# Side-chain changes in a minibinder against a probable nicotinate-nucleotide adenylyltransferase

The site on this probable nicotinate-nucleotide adenylyltransferase posed a mixed chemical problem. Prolines and aromatic rings offered nonpolar surface, but lay among hydroxyls, backbone groups and charged side chains that are costly to bury without a partner.

Target sequence: MKIGLYFGTFNPIHIGHLIIANHMAENSDLDQVWMVVTPHNPLKKKDTLLDDYQRLHLVNLATEDYPKLKPSDIEFKLPQPNYTVNTLAHLQDKFPSYEFSLIMGEDNLNSLHKWKNYEAILQNHQIYVYPRLNTDTIDNQFINHQKIHIIKAPIVEISSTFIRENIKNKKNIQPLLPPKVWKYIDHSNFYKK

Starting binder, 83 residues: NKFIIRIVEERLDKAHDMVEKEYDKQVILEFLKNFKIFAEKLYKETPKDDKETVKFLKETVELLKEMIAWIKYYIEQGLSFLH

Backbone model:
């Protein structure tokens, strides 16, 4: 079973995340895409960051009607800060019959050479890359690597920060969120302070 | 001592604002390192009988250590703060 890992804070998850995740699931050899929720870190403002399980719940609401998309809490009990090579090793130990791949944006590919043990990642894992909105080509040292697969996706320029700011300012952001996510955020009064 | 607590809280707010506004990560790292030195000096100079301020400063130093570890992680992984 081939699994693509799409990491994010998802504070909150929005339609931009779903568009990328679904596109990768439908336009690759992946059987599933796991929306891997990153744990809380102290660099993020405490009053604007939902706790790990609240963010996981929003991801579950966003993905429950998509058979190929799954929420994942796999990093929640790992030592923090957690390097991606360690998450991959943990997943391979836990699910030895699965093949894990990374899903990342062009910016992450451009920095891949800086990642801890990136050679081991490339040796053992496929990487699916979506280009930036404003570029037709990717130009970096990995473009022709046999483990790197470029998949052009429809990109919407939405950020969770923009969403949180508009909710705080009492503006209707409903079109940018999955319906179940919006409803839950609204009823829970998240991000209104 | 409410004055010390207010000054430190304002610097914490600035650190979070620099992250939110996506300042250069090396600039944020240096700010955090200098802030940690400042907080440690305040901790050393605060009278032991001011237990509220001593506790706050000790907790602040530990928080800054964690923030420094996380910013180094972002630098080493080439991650954006939006990811």
């Amino acid at each position: 079973m081939k699994i693509g890992l799409y990491f994010g804070t998802f504070n909150p998850i929005h339609i931009g995340h779903l568009i990328i995740a679904n596109h990768m699931a439908e336009n690759s050899d992946l059987d599933q895409v796991w929306m891997v929720v990153t744990p809380h870190n102290p660099l993020k403002k405490k009053d604007t960051l939902l706790d790990d399980y609240q963010r996981l719940h929003l991801v579950n609401l966003a993905t429950e009607d998509y058979p190929k998309l799954k929420p994942s809490d796999i990093e929640f009990k790992l030592p923090q800060p957690n390097y991606t090579v360690n998450t991959l090793a943990h997943l391979q130990d836990k699910f030895p019959s699965y093949e894990f791949s990374l899903i990342m944006g062009e910016d992450n590919l451009n920095s891949l050479h800086k990642w801890k043990n990136y050679e081991a990642i490339l040796q053992n894992h496929q990487i699916y890359v979506y280009p930036r909105l404003n570029t037709d080509t990717i130009d970096n040292q990995f473009i022709n690597h046999q483990k790197i697969h470029i998949i052009k996706a429809p990109i919407v320029e939405i950020s969770s920060t923009f969403i949180r700011e508009n909710i705080k300012n009492k503006k209707n952001i409903q079109p940018l969120l999955p319906p179940k996510v919006w409803k839950y955020i609204d009823h829970s009064n998240f991000y209104k302070k | 001592n409410k004055f010390i607590i207010r000054i430190v809280e304002e610097r914490l707010d600035k650190a979070h604002d620099m992250v939110e506004k996506e300042y250069d990560k090396q600039v944020i790292l240096e700010f955090l390192k200098n802030f940690k030195i400042f907080a440690e000096k305040l901790y050393k100079e605060t009278p032991k009988d001011d237990k509220e301020t001593v506790k706050f400063l000790k907790e602040t130093v530990e928080l800054l250590k964690e923030m420094i570890a996380w910013i180094k992680y972002y630098i080493e992984q080439g991650l954006s703060f939006l990811h």

All structures and effects on binding were computed rather than measured. Each design was made from and compared with the best sequence so far, termed the baseline.

## Helix 3 and the C-terminal loop

In the starting model, binder helices 1 and 3 gathered around target P42 and L43. Helix 3 continued past target P81, Y83 and W115, and the loop after it reached target F7.

The sequence containing Y73I/L82D was predicted to bind the target far more tightly. Binder L82 had made no stable contact, whereas D82 formed a salt bridge with target R164 and hydrogen bonds to target S159 and the backbone of S160 and T161. These last two residues begin a helix, where exposed amides generally suit a carboxylate. Binder I73 stayed against target P81 and Y83 but lost the tyrosine's contacts with target N82. The aspartate network was the likelier source of the gain, although the changes were not separated. Both entered the baseline.

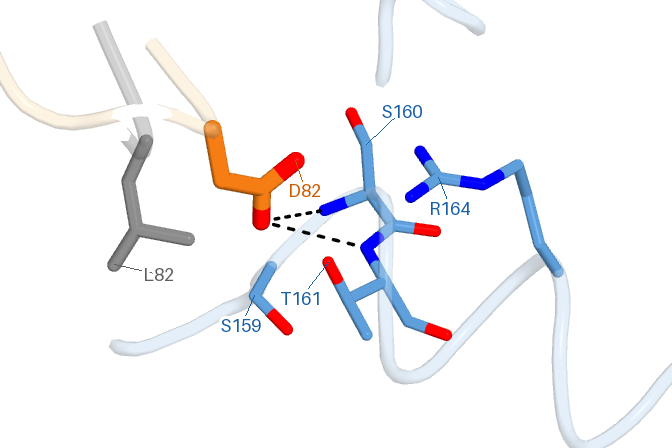
L82D beside target S159, S160, T161 and R164, with the old side chain gray, the new one orange and target residues blue. The close-ups each come from a single predicted structure, whose polar contacts are dashed; the text counts only contacts that most of the models share.

For the Q77F/L79Y variant, predicted affinity fell relative to the baseline. Binder Q77 had hydrogen-bonded to the side chain and backbone of target T84 and rested on target W115. Phenylalanine gave up these contacts and lay against target Y83 and N117, while binder Y79 reached target T84, where leucine had only grazed target N108. The new packing probably failed to repay the lost hydrogen bonds, and neither change was kept.

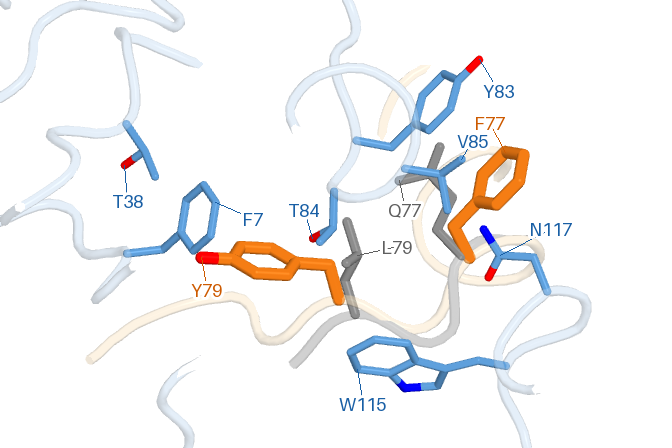
Q77F/L79Y near target F7, Y83, T84, W115 and N117, with the old binder laid onto the new pose.

The next design carried Q77E/H83Y, and its modelled hold on the target was tighter. Binder E77 preserved the hydrogen bonds to target T84 and the packing against target W115. Binder Y83, like the histidine, lay on target F7 and G8 and paired its backbone with that of target T9. Elsewhere, binder W70 gained a hydrogen bond to target Q80, and binder D82 one to target T161. With such similar contacts at the changed positions, neither could be credited alone. Both changes were carried forward.

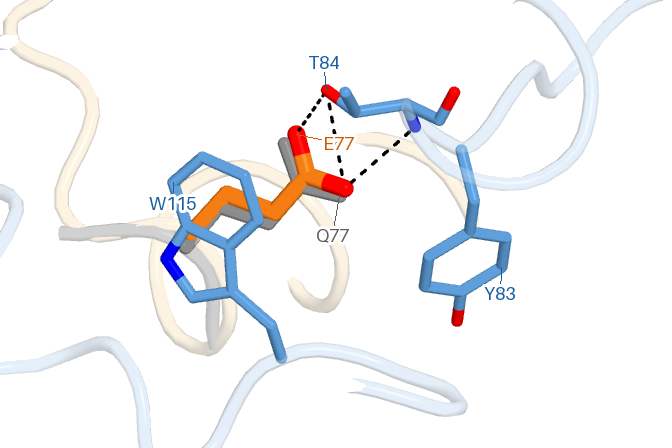
Q77E with target Y83, T84 and W115.

According to the structural model, I75Y/Y83S decreased binding. Binder S83 kept the backbone pairing with target T9 but lost the ring's packing on target F7 and G8. Binder position 75, previously without a lasting contact, only brushed target K114 as tyrosine. Loss of the terminal ring seemed the likelier cause, and the baseline stood.

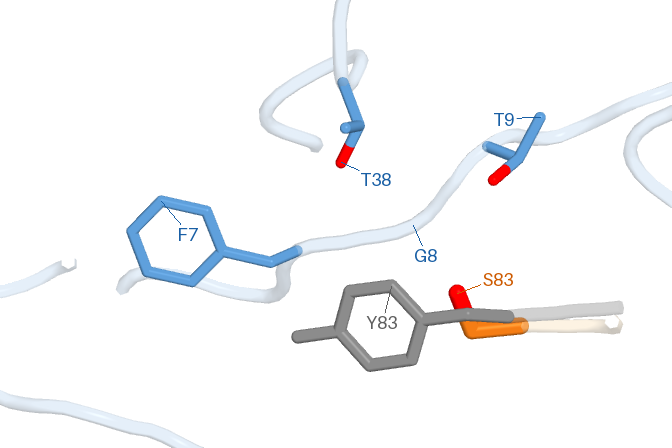
Binder change Y83S with target F7, G8, T9 and T38.

## The helical face around target P42 and L43

The computed affinity conferred by M67L/A69G trailed that of the baseline by a wide margin. Binder L67 still touched target P42 and L43, as methionine had, but G69 retained little of alanine's contact with target P81. The hydrogen bond from binder W70 to target Q80 also disappeared. Glycine may have destabilized helix 3, or branched leucine may have fitted less well than flexible methionine. The pair was discarded.

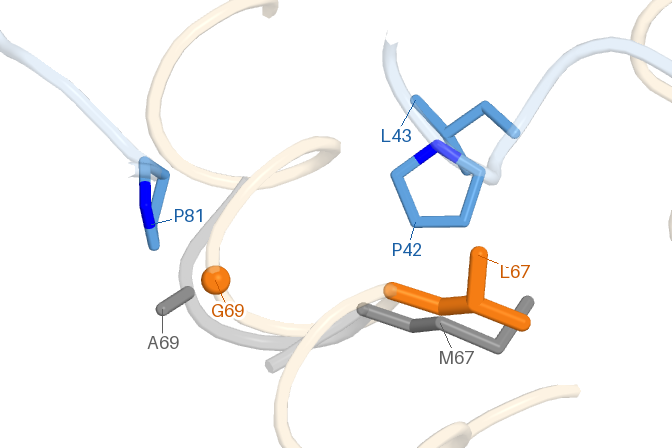
M67L/A69G with target P42, L43 and P81.

The sequence containing L63F/Y74E was predicted to bind far more loosely and was not retained. In the baseline, binder L63 met target P42, while binder Y74 hydrogen-bonded to target N41 and covered target L43. The variant could not be placed reliably, so its contacts were unknown. Putting a charge beside that leucine, or extra bulk beside the proline, could each have been costly.

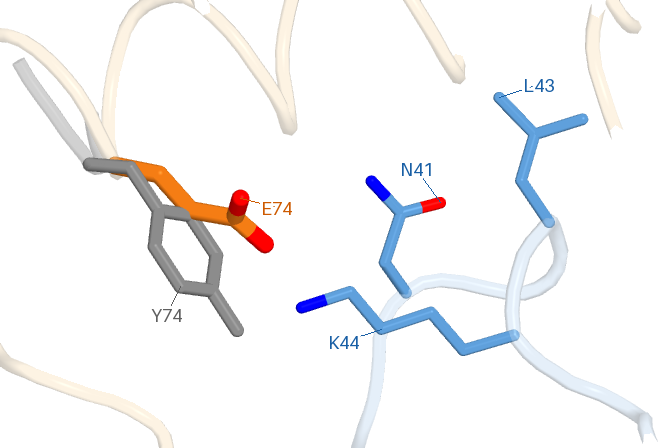
Y74E with target N41, L43 and K44.

For the D13T/E20D variant, modelled affinity dropped below that of the baseline, which was kept. In helix 1, binder T13 lost a marginal contact with target K45. Binder D20 formed a salt bridge to that lysine, which E20 had only skimmed, and binder D17 formed another. These bridges did not explain the decline, though exposed ion pairs often contribute little, and binder W70 again lost its bond to target Q80.

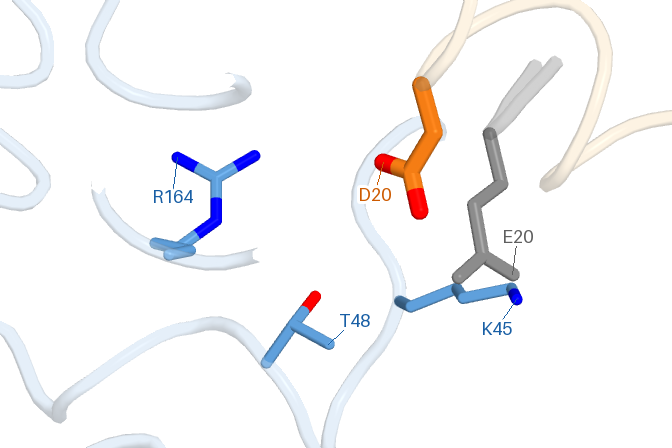
E20D with target K45, T48 and R164.

With L63Y/F81I, the binder's predicted hold was much looser. Binder Y63 remained against target P42 and added a hydrogen bond to its backbone, while I81 touched target K44 without the backbone hydrogen bond made by F81. Binder H16, W70 and G78 also lost interactions with target L43, Q80 and N108, respectively. Such scattered losses suggested a shift in how the binder sat, and both changes were dropped.

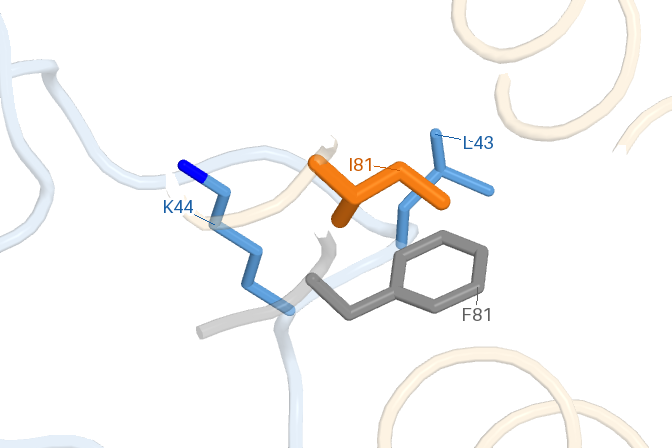
F81I with target L43 and K44.

## The region around target W115, F7 and T161

In the structural model, E76D left binding essentially unaffected. The shorter binder side chain kept the hydrogen bond to target Y83 and gave up contact with target K114, which suggested that this packing mattered little. The baseline retained E76.

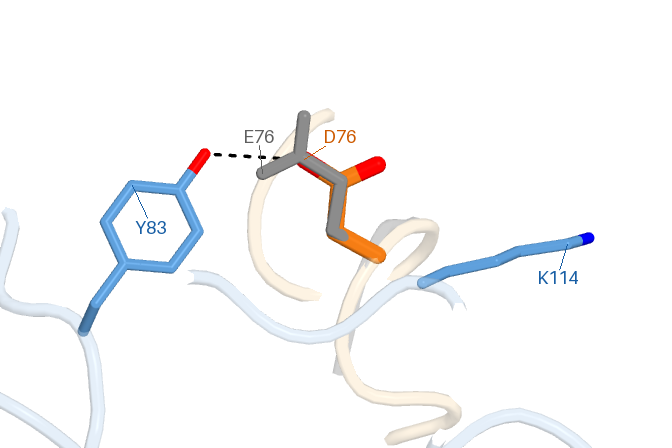
E76D with target Y83 and K114.

The predicted affinity conferred by D82Q/Y83H fell far short of the baseline's. Neutral binder Q82 merely touched target S159, without the salt bridge to target R164 or the hydrogen bonds to target S160 and T161. Binder H83 kept a backbone bond to target T9 but no longer covered target F7 and G8. Since histidine had made that contact in an earlier baseline, loss of the carboxylate was probably the larger factor. Neither change was adopted.

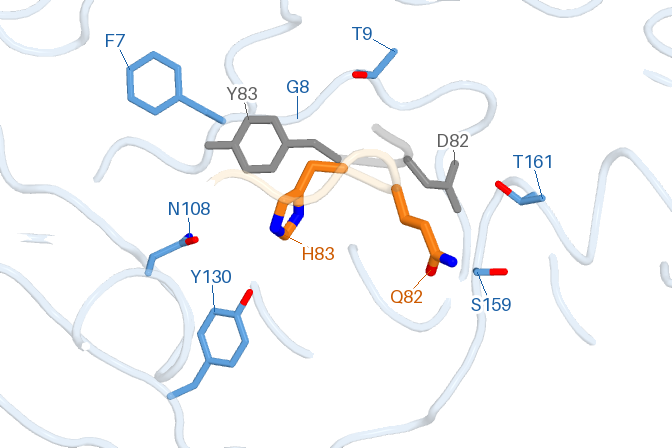
D82Q/Y83H among target residues including F7, G8, T9, S159 and T161.

The sequence containing L79W was predicted to bind more tightly and became the baseline. Binder L79 had lacked a persistent partner, whereas tryptophan lay against target F7, N108 and W115. The broad indole apparently spanned a space that leucine could not fill. Binder W70 also gained contact with target N82, and the improvement came despite loss of the hydrogen bond from binder E76 to target Y83.

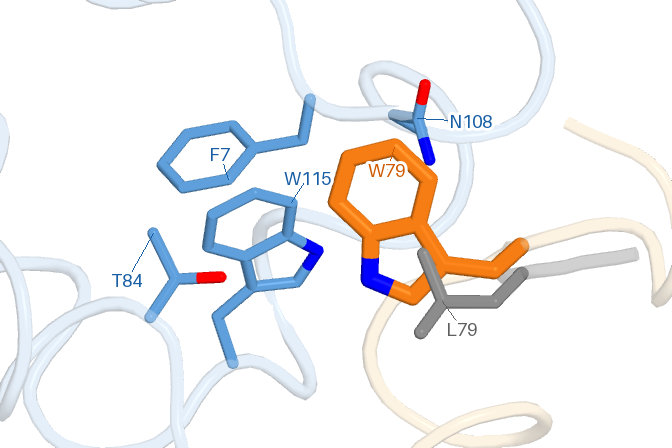
L79W with target F7, T84, N108 and W115.

For the E77F/D82L variant, computed affinity fell steeply, and the design was set aside. The changes removed the binder carboxylates that had engaged target T84 on one side and target S160, T161 and R164 on the other. No dependable arrangement of the complex emerged, so new contacts could not be assigned. Nonpolar side chains presumably could not replace these polar anchors.

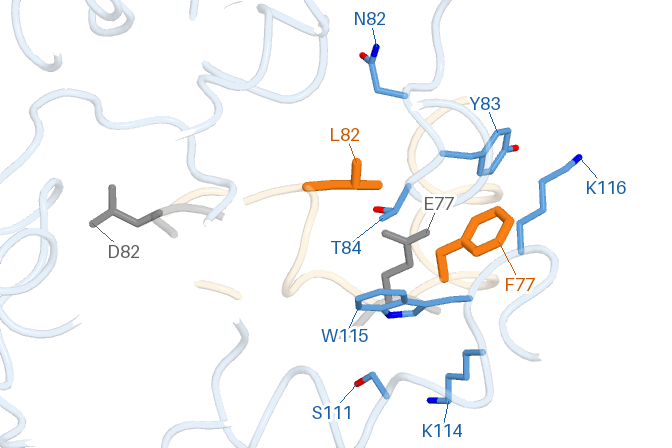
E77F/D82L with target residues including Y83, T84, S111 and W115.

The single change E77S made the modelled hold far looser. Binder S77 kept a backbone hydrogen bond with target W115 but lost the packing on that residue and the bonds to target T84 and N108. Binder W70 also lost interactions with target Q80 and N82. Polarity alone seemed insufficient, as serine was probably too short to reach the threonine that both glutamine and glutamate had engaged. Binder E77 was retained.

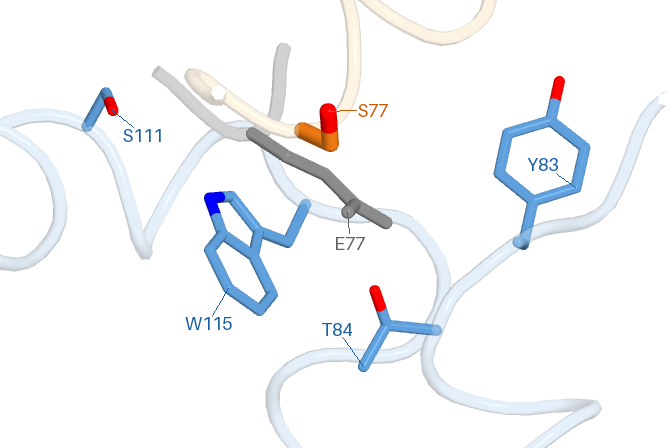
E77S with target Y83, T84, S111 and W115.

According to the model, G78Y greatly decreased binding. Binder Y78 preserved glycine's backbone hydrogen bond to target N108 and added packing against target D107 and S111, so the contacts did not account for the result. Glycine, just after helix 3, may have allowed a turn that a larger residue strained. It stayed in the baseline.

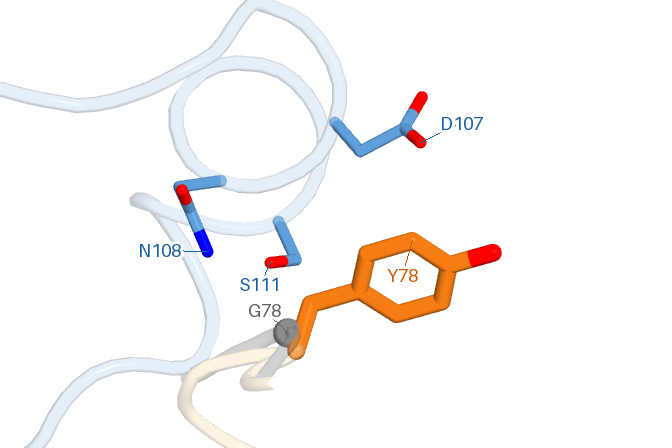
G78Y with target D107, N108 and S111.

The expected affinity conferred by E66M/D82T trailed that of the baseline. Binder M66 extended glutamate's contact with target P42 to target Q80 and P81. Binder T82, however, reduced the aspartate network to a glancing contact with target T161, and binder W79 and Y83 lost contact with target W115 and T38, respectively. The losses in the loop probably outweighed any benefit on the helix, and neither change was kept.

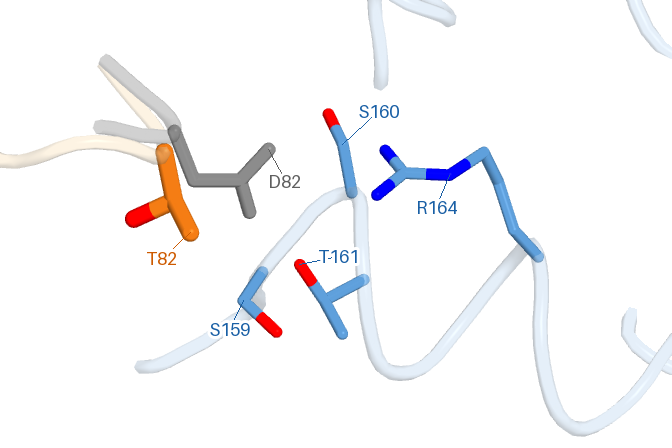
D82T with target S159, S160, T161 and R164.

## The interface as a whole

The best design carried Y73I/Q77E/L79W/L82D/H83Y. It was predicted to bind far better than the starting binder, and its interface was modelled with confidence.

Final sequence: NKFIIRIVEERLDKAHDMVEKEYDKQVILEFLKNFKIFAEKLYKETPKDDKETVKFLKETVELLKEMIAWIKIYIEEGWSFDY

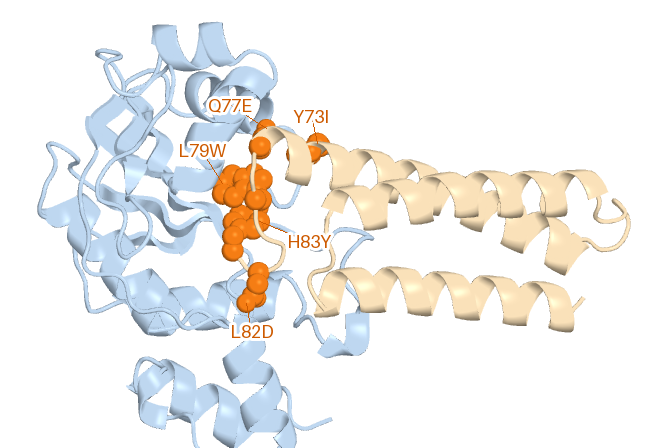
The final complex, with the target pale blue, the binder pale orange and side chains that differ from the start as orange spheres.

The predictions favored a largely nonpolar helical face followed by precisely placed polar and aromatic groups. Binder V19, L63, M67, W70, I71 and Y74 covered the target P42 and L43 patch, while binder A69, W70 and I73 met target P81. Binder position 77 did best with a long hydrogen-bonding side chain, such as glutamate, that reached target T84. Position 82 favored aspartate, matched to target S160, T161 and R164. Tryptophan at binder position 79 and an aromatic ring at 83 supplied packing around target F7.

The predictions disfavored shortening binder residue 77 to serine and replacing binder G78 with a bulky ring. Designs that removed the charge at binder position 82, made 77 nonpolar, put an aromatic at 63 or an acid at 74, or combined leucine at 67 with glycine at 69 also fared worse, although each carried paired changes. Added contacts did not by themselves improve predicted binding, particularly when the polar anchors at binder positions 77 and 82 were disturbed.